The target is an aspartate/glutamate racemase family protein from Gammaproteobacteria.

Target sequence: MKTTGVIMLNTRFPRLVGDIGNPASFRGKVDYVKLEKSRVGNIVGPTIAMDLVEEILQAAIGLESRGAGLITTSCGFLGPVQSRVQARLGVPFIASSLALIPLLRTLHGGDSAIGVLTFDSRKLTPEHFCGNHSRQLAVAGIENGRELHRVISNDEEALNPVLALADVLQAADALTTNHPDLRCLLLECTNLSPYKPSLRKRSGLPVYDLVDTLNWLAGA

Starting minibinder, which serves as the first template: MVSFKEIVRRIKEKVGDDPEDLLRFLVILSVYGYVNPFAPYSEETVEKILKMADEFKKKVDPERAAAQ

Predicted structure:
């Protein structure tokens, strides 16, 4: 099993088992590094400040030098740094589950078969898709929920998992109702991963995320 | 030369139709440099990929049995 290096946002909100920030979500060893200058508010948006990009680069290089065999981030909104960070590393780097889209479009018959669940659909732009964006991709976010978006946005120290689950299922229902041709769900936000079993049961669809991808690659 | 779509069809013949198993295998191939969805493949490369699919299936089948 390769060690997975995870570049974490500087956050305090609870991370349930299944979340990328919880070591129990991984089959192998995990090395965490915190981006001290990062907050949800300065990462989730259309641009990332260059000093923060440099902090990400140094964190990734440090993780590799400590023996990480693959490297990732805790936030899919870091997708825009994918190419720049990978260019500095000799091990695989995956900034976002949105990098899976080329494989998913082949497996499921096109971009219209893929439903993306994100943290905030109003803030997710084509640049976040690692070069894989198309207008056929269906997108919904948890921004209209009662609990999870607020807890993450405000970096609150408590999370009601029953209310958070309801928020995630609400977003998935909106996506599947408006897009009856969907054949799978892709979780852009790593904080949605704890709810994968419920999402599968509710939607009847395969559900893909970054955490499963990392566990598969670490064991290869 | 063999297309990516045809390689996926041949992989399904060895691994089965479970989309999670297929994605798992394809992710491993993609990250470690065996698969490019935009380029055709030589028959030699296809043969190597299909041997890897056989080995992947041998790994996945015991994992499922142990989980029951």
């Amino acid at each position: 099993m390769k060690t997975t290096g995870v570049i974490m946002l500087n956050t305090r909100f609870p991370r349930l088992v299944g979340d990328i920030g919880n070591p129990a979500s991984f089959r192998g060893k995990v090395d965490y590094v915190k981006l001290e200058k990062s907050r949800v508010g300065n990462i989730v948006g259309p641009t990332i400040a260059m000093d923060l990009v440099e902090e990400i680069l140094q964190a990734a290089i440090g993780l590799e030098s400590r023996g990480a065999g693959l490297i990732t981030t805790s936030c899919g909104f870091l997708g825009p740094v994918q190419s720049r960070v990978q260019a500095r590393l000799g091990v695989p780097f995956i900034a976002s589950s949105l990098a899976l889209i080329p494989l998913l479009r082949t497996l499921h018959g096109g971009d219209s078969a893929i439903g993306v669940l994100t943290f905030d659909s109003r803030k997710l732009t084509p640049e976040h898709f690692c070069g894989n964006h198309s207008r056929q991709l269906a997108v919904a976010g948890i921004e209209n929920g009662r609990e999870l978006h607020r807890v993450i946005s405000n970096d609150e120290e408590a999370l009601n998992p029953v209310l958070a689950l309801a928020d995630v299922l609400q977003a998935a229902d909106a996506l599947t109702t408006n897009h009856p041709d969907l054949r799978c769900l892709l979780l852009e936000c790593t904080n949605l991963s704890p709810y994968k079993p419920s999402l599968r049961k509710r939607s009847g669809l395969p559900v893909y995320d970054l955490v499963d991808t990392l566990n598969w690659l670490a064991g290869a | 030369m063999v297309s990516f779509k045809e390689i996926v069809r041949r992989i399904k013949e060895k691994v089965g139709d479970d989309p999670e198993d297929l994605l798992r295998f394809l992710v491993i191939l993609s990250v470690y440099g065996y698969v490019n969805p935009f380029a055709p493949y030589s028959e030699e490369t296809v043969e190597k990929i299909l041997k890897m699919a056989d080995e992947f299936k041998k790994k996945v089948d015991p994992e499922r049995a142990a989980a029951q």

Nobody has measured binding here: both the structures and the effects described are computed by a structure prediction model.

The first mutant combines Leu22→Phe and Arg24→Glu, both on the binder's second helix. In the template, Leu22 rests against the target's Leu107, while Arg24 lies along the target's Trp216 with the like-charged Arg27 of the target nearby. With Leu22→Phe and Arg24→Glu in place, the target is predicted to be engaged far worse than by the template, which is kept. The model no longer settles on a placement for the binder. Glutamate should ease the repulsion from Arg27, so charge alone does not account for the loss; the bulk of phenylalanine may contribute, but the pair cannot be separated.

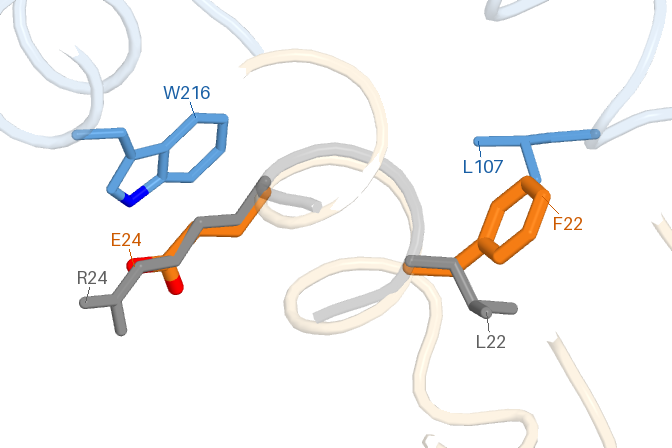
Leu22→Phe and Arg24→Glu, laid onto the earlier design's pose, with old side chains in gray, new ones in orange and the target's Leu107 and Trp216 in blue. In every panel, a dashed line is a polar contact in that particular model; some don't hold up in repeat predictions, and the text doesn't count them.

The next mutant carries Leu23→Phe and Arg24→Tyr. Leu23 sits among the target's Leu103, Leu104, Leu107, Tyr208 and Trp216; Arg24 again covers Trp216. For this pair, predicted binding persists about unchanged relative to the template, and neither change is carried forward. Phe23 gives up Trp216 but reaches Leu100, and Tyr24 touches Asp212, Thr213 and Trp216. Nearby, the backbone of Pro19 gains a hydrogen bond to Tyr208, and Glu20 leaves Trp216 for Pro206 and the backbone of Val207, while Leu26 loses Leu103. Gains and losses plausibly offset each other.

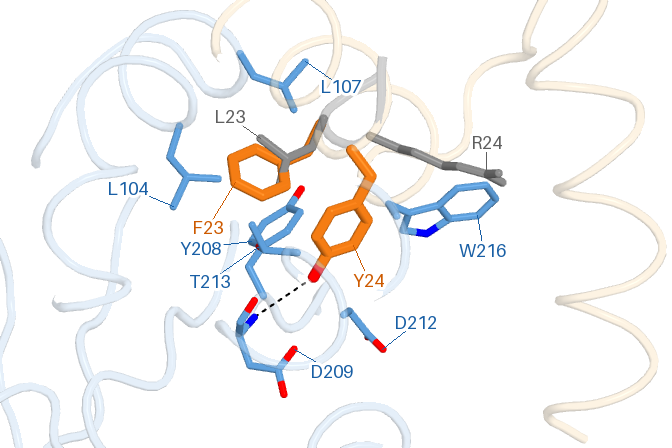
Leu23→Phe and Arg24→Tyr beside the target's Leu104, Leu107, Tyr208, Asp209, Asp212, Thr213 and Trp216.

Val27→Ile and Phe38→Ile come next. Val27, on helix 2, fills the space between the target's Leu103 and Leu217; Phe38, in the following loop, has no steady target contact. Following these changes, the modelled binder–target complex shows severely impaired binding, and the template stands. No dependable interface remains to inspect. The extra bulk of isoleucine may crowd the site at position 27, though the loop change could also be at fault.

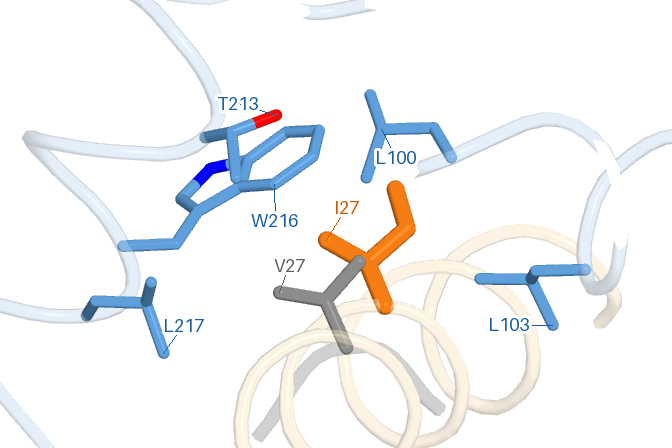
Val27→Ile beside the target's Leu100, Leu103, Thr213, Trp216 and Leu217.

Another mutant joins Glu20→Phe with Leu23→His. Glu20 lies against the target's Trp216, one helical turn before Leu23 in its largely hydrophobic surroundings. The pair is likely, relative to the template, strongly detrimental to binding the target, according to the prediction; the template is retained. The binder's position becomes uncertain. Polar histidine is a doubtful substitute for leucine among so many apolar side chains, but the contribution of Phe20 remains unresolved.

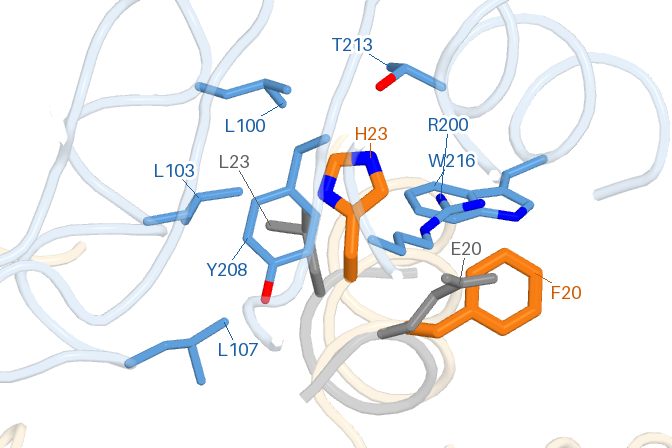
Glu20→Phe and Leu23→His, laid onto the earlier design's pose, near the target's Leu100, Leu103, Leu107, Arg200, Tyr208, Thr213 and Trp216.

Arg24→Leu and Val27→Trp are then tried together. The old residues are those already met: Arg24 over the target's Trp216, Val27 against its Leu103 and Leu217. With both changes in place, the target is predicted to be engaged far worse than by the template, which does not change. The modelled interface loses its definition. Tryptophan is much larger than valine and may not fit the space at position 27; the effect of removing the arginine's charge cannot be judged separately.

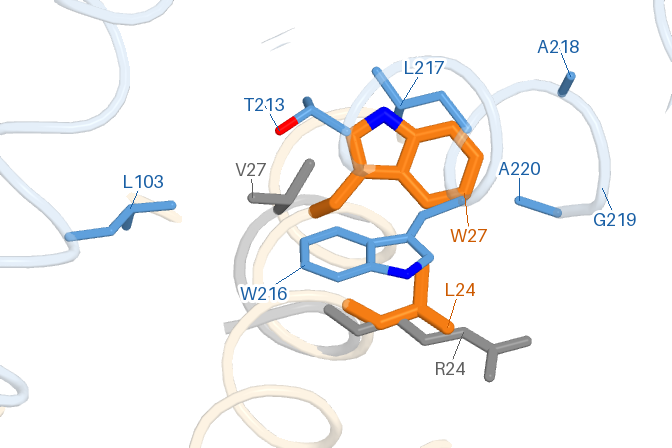
Arg24→Leu and Val27→Trp, laid onto the earlier design's pose, near the target's Leu103, Thr213, Trp216, Leu217, Ala218, Gly219 and Ala220.

The next mutant has Pro19→Ile and Leu22→Ile, both towards the start of helix 2. Pro19 touches the target's His108, and Leu22 its Leu107. Relative to the template, predicted binding deteriorates greatly, and the changes are dropped. The model finds no reliable arrangement of the two chains. Both replacements are as apolar as the originals, so the lost contacts alone do not explain the result.

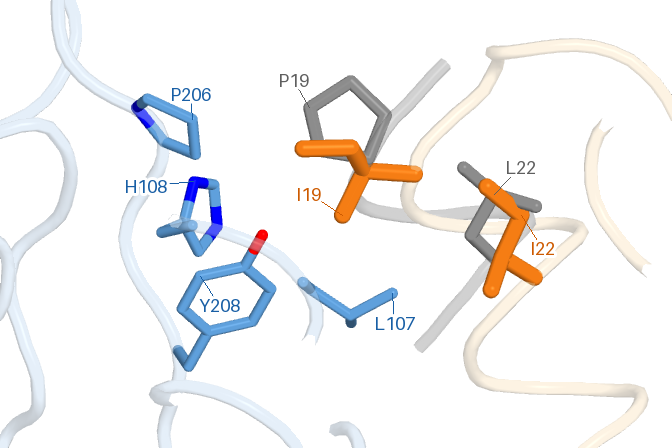
Pro19→Ile and Leu22→Ile near the target's Leu107, His108, Pro206 and Tyr208.

Leu26→Lys and Phe38→Met follow. Leu26, on helix 2, is held against the target's Leu103 and Leu107, whereas Phe38 still lacks a steady partner. Following these changes, the complex shows severely impaired binding in the prediction, so the template remains. Its interface can no longer be placed with confidence. A charged lysine facing two leucines is a reasonable suspect, although Phe38→Met is not tested alone.

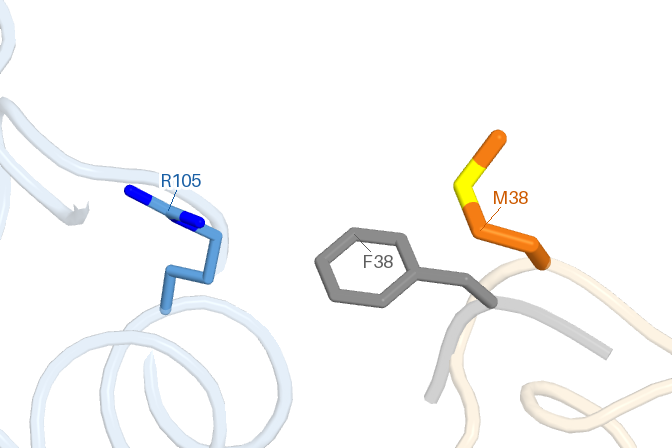
Phe38→Met, laid onto the earlier design's pose, near the target's Arg105.

A further mutant pairs Val27→Thr with Val60→Ile. Val27 has the leucine contacts described above; Val60, on helix 3, has no steady contact with the target. Together the changes are likely, relative to the template, beneficial for binding the target, as modelled, and this mutant becomes the new template. Thr27 keeps Leu217 but releases Leu103, and Ile60 still touches nothing on the target. With one contact fewer, the interface does not explain the gain, nor does the pair reveal which change matters.

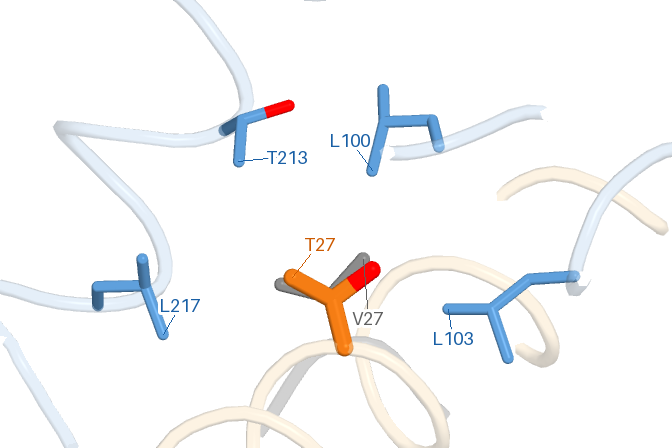
Val27→Thr beside the target's Leu100, Leu103, Thr213 and Leu217.

Ser30→Tyr is made alone. Ser30, also on helix 2, has no steady target contact. With Tyr30 in place, the target is predicted to be engaged better than by the template, and the change is carried forward. The new side chain reaches the target's Leu103, and Thr27 now touches Leu100, while Glu20 comes close to the like-charged Asp212. The larger, aromatic side chain probably helps by covering apolar surface that serine leaves open.

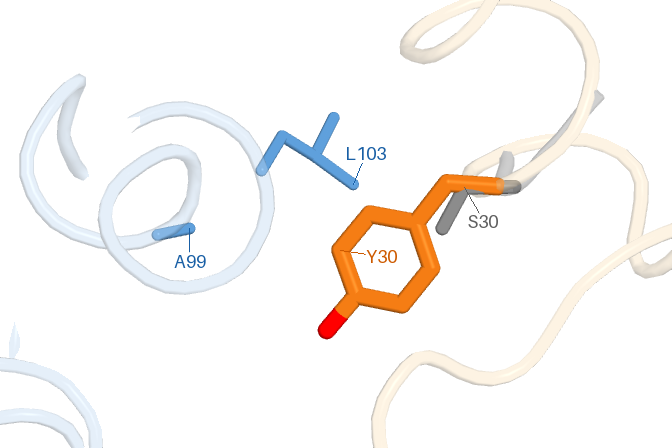
Ser30→Tyr beside the target's Ala99 and Leu103.

Ile28→Val is another single change. Ile28 meets the target's Ala220 from helix 2. Relative to the template, predicted binding persists about unchanged, and isoleucine is kept. Val28 still covers Ala220, though Lys59 on helix 3 loses its hydrogen bond to the backbone of the target's Gly219. A slightly smaller apolar side chain apparently suffices beside an alanine.

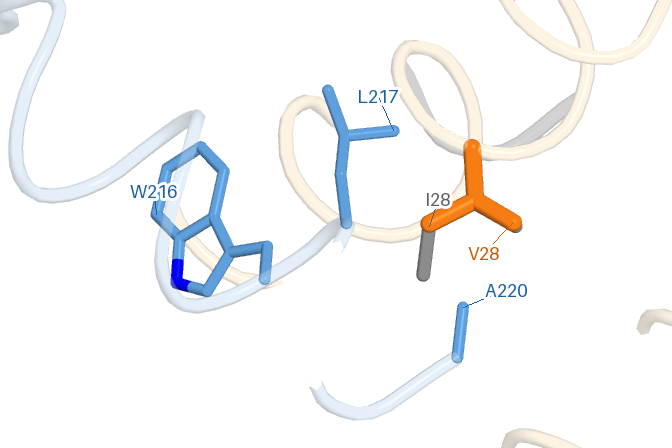
Ile28→Val beside the target's Trp216, Leu217 and Ala220.

Glu20→Gln and Leu23→Ile return to two familiar positions. In the current template Glu20 forms a salt bridge with the target's Arg200, lies near Asp212 and covers Trp216; Leu23 retains its five partners. Following the changes, the modelled complex shows about the same binding, and the template is kept. Gln20 touches Tyr208 instead, Ile23 loses only Leu107, and the binder's Val31 gains Ile94. Neutral glutamine gives up the attraction to Arg200 but also the repulsion from Asp212, which may balance out.

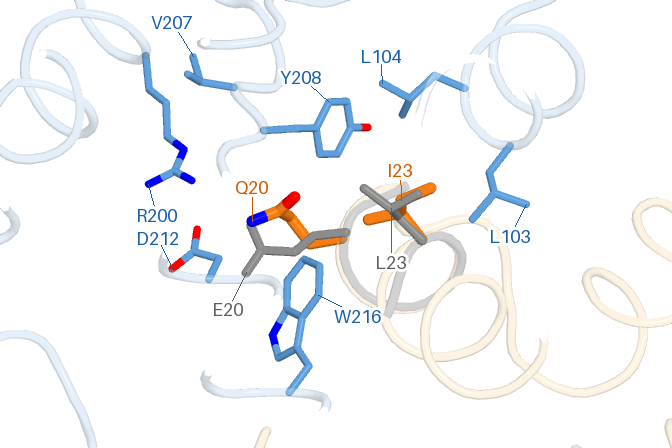
Glu20→Gln and Leu23→Ile near the target's Leu103, Leu104, Arg200, Val207, Tyr208, Asp212 and Trp216.

Val8→Met moves to helix 1, where Val8 lies against the target's Thr106. The change is likely, relative to the template, strongly detrimental to binding the target, by the model's estimate, and valine stays. Met8 makes only faint contact with Thr106 and Leu107. Elsewhere Phe4 loses Leu103, Thr27 loses Leu100 and Pro37 loses Pro102, while Tyr32 gains Ala220. The longer methionine may fit poorly here and disturb its surroundings.

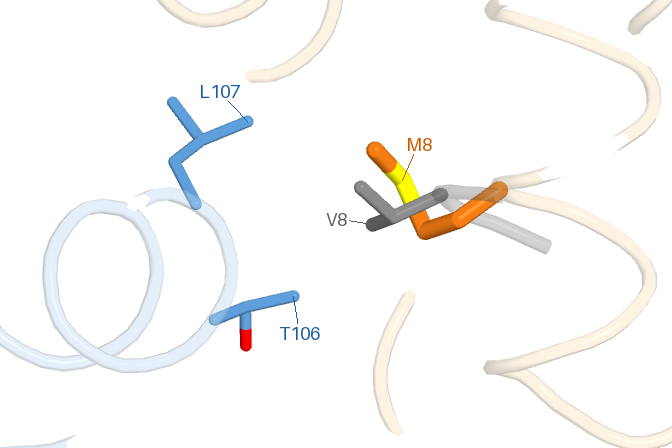
Val8→Met beside the target's Thr106 and Leu107.

Asp17→Tyr and Ser42→Pro both lie in loops, and neither original residue has a steady target contact. With the two changes in place, the target is predicted to be engaged better than by the template, and both are carried forward. Tyr17 and Pro42 do not touch the target either; the only new contact is between Val31 and the target's Ile94. Direct contacts therefore leave the improvement largely unexplained, and the two changes share it.

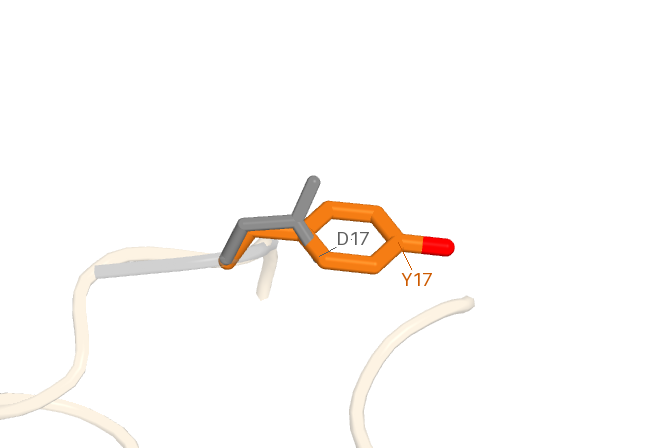
Asp17→Tyr, with no target residue close enough to be drawn.

Leu22→Ile and Val31→Met are next. Leu22 touches the target's Leu107, and Val31, further along helix 2, touches Pro92, Ile94 and Leu217. Relative to the template, predicted binding persists about unchanged; the original residues remain. Ile22 keeps Leu107 and Met31 keeps Ile94 and Leu217, but Pro92 is lost, as are the contacts of Leu23 and Leu26 with Leu107. Both positions stay apolar, which may be why the effect is small.

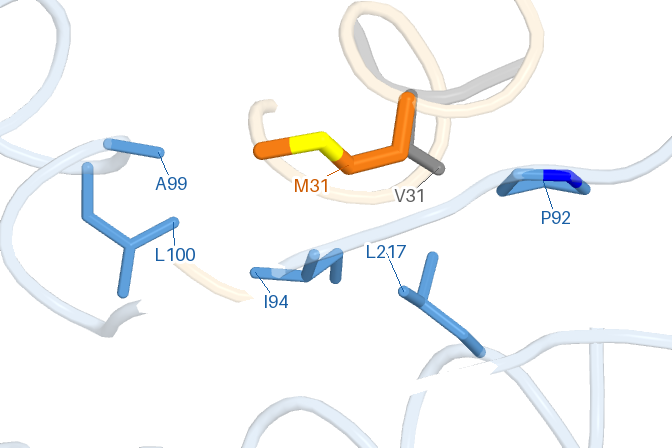
Val31→Met beside the target's Pro92, Ile94, Ala99, Leu100 and Leu217.

Ala39→Lys, in a loop, is combined with Lys51→Ala on helix 3. Neither old side chain meets the target steadily. Following the changes, the complex shows about the same predicted binding, and the template is retained. The new residues remain out of contact too, consistent with a small effect.

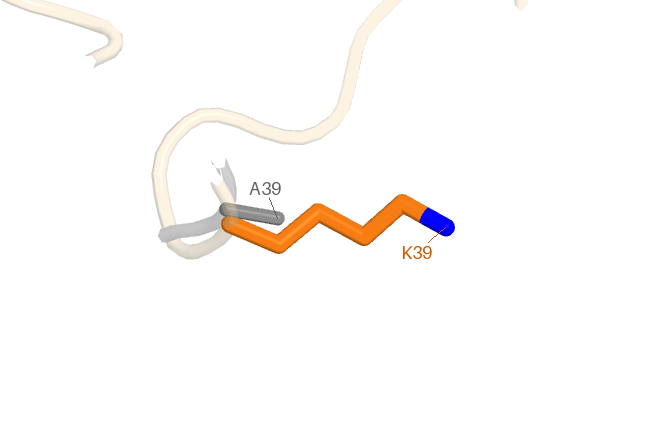
Ala39→Lys, with no target residue close enough to be drawn.

The last mutant repeats Ala39→Lys, now with Glu47→Gln on helix 3, another residue without a steady target contact. The pair is likely, relative to the template, about neutral for binding the target, again by prediction, and is not carried forward. Neither new side chain reaches the target, so altered charge at these positions seems to matter little.

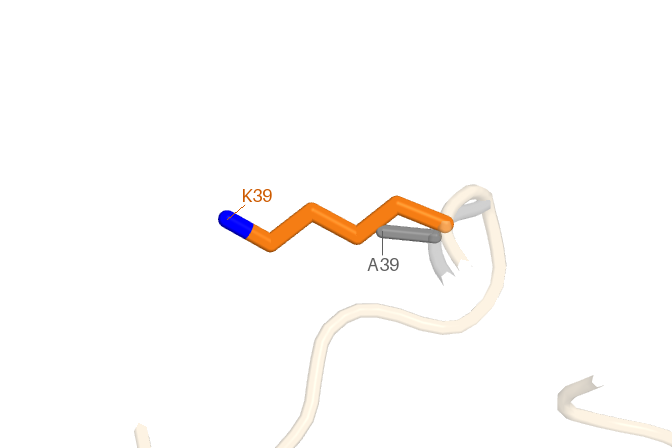
Ala39→Lys in the mutant that also carries Glu47→Gln, with no target residue close enough to be drawn.

The overall best design is thus the template carrying Val27→Thr, Val60→Ile, Ser30→Tyr, Asp17→Tyr and Ser42→Pro. It is predicted to bind far better than the starting design.

Final sequence: MVSFKEIVRRIKEKVGYDPEDLLRFLTILYVYGYVNPFAPYPEETVEKILKMADEFKKKIDPERAAAQ

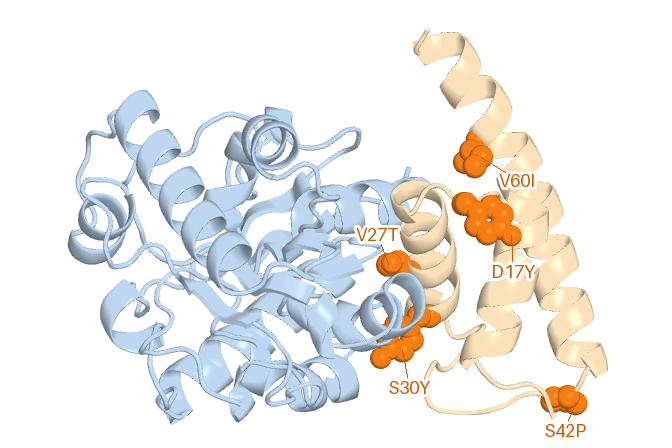
The whole final complex, with the target in pale blue, the binder in pale orange and the side chains that differ from the start as orange spheres.

What the predictions favor is a binder whose second helix presents an apolar face to the target's Leu103, Leu107, Trp216 and Leu217. Position 23 is central: leucine serves well, and phenylalanine or isoleucine is tolerated in the pairs tried, whereas the pair containing histidine fails. Positions 22 and 26 suit leucine against Leu107. Isoleucine at 22 is tolerated in one pair but not alongside the loss of Pro19, so that proline is worth keeping; lysine at 26 is best avoided, though its test is not isolated. Position 27 favors a compact side chain, with threonine in the best design and both larger replacements in failing pairs. Position 30 rewards tyrosine, the clearest single gain.

At the edges, position 28 needs only a modest apolar side chain beside Ala220, and position 31 accepts valine or methionine near Ile94 and Leu217. Tyr32 touches Lys2, Pro92 and Leu217 and bonds to the backbone of Leu217; it is never varied, so keeping it is prudent rather than proven. Position 20 can carry glutamate, paired with Arg200, or glutamine, while phenylalanine there appears only in a failing pair. Position 24 accepts arginine or, in one pair, tyrosine over Trp216; its glutamate and leucine variants fail in company. On helix 1, valine at position 8 is preferred to methionine beside Thr106. Away from the interface, changes can be neutral or, as with the pair at 17 and 42, helpful for reasons the contacts do not show.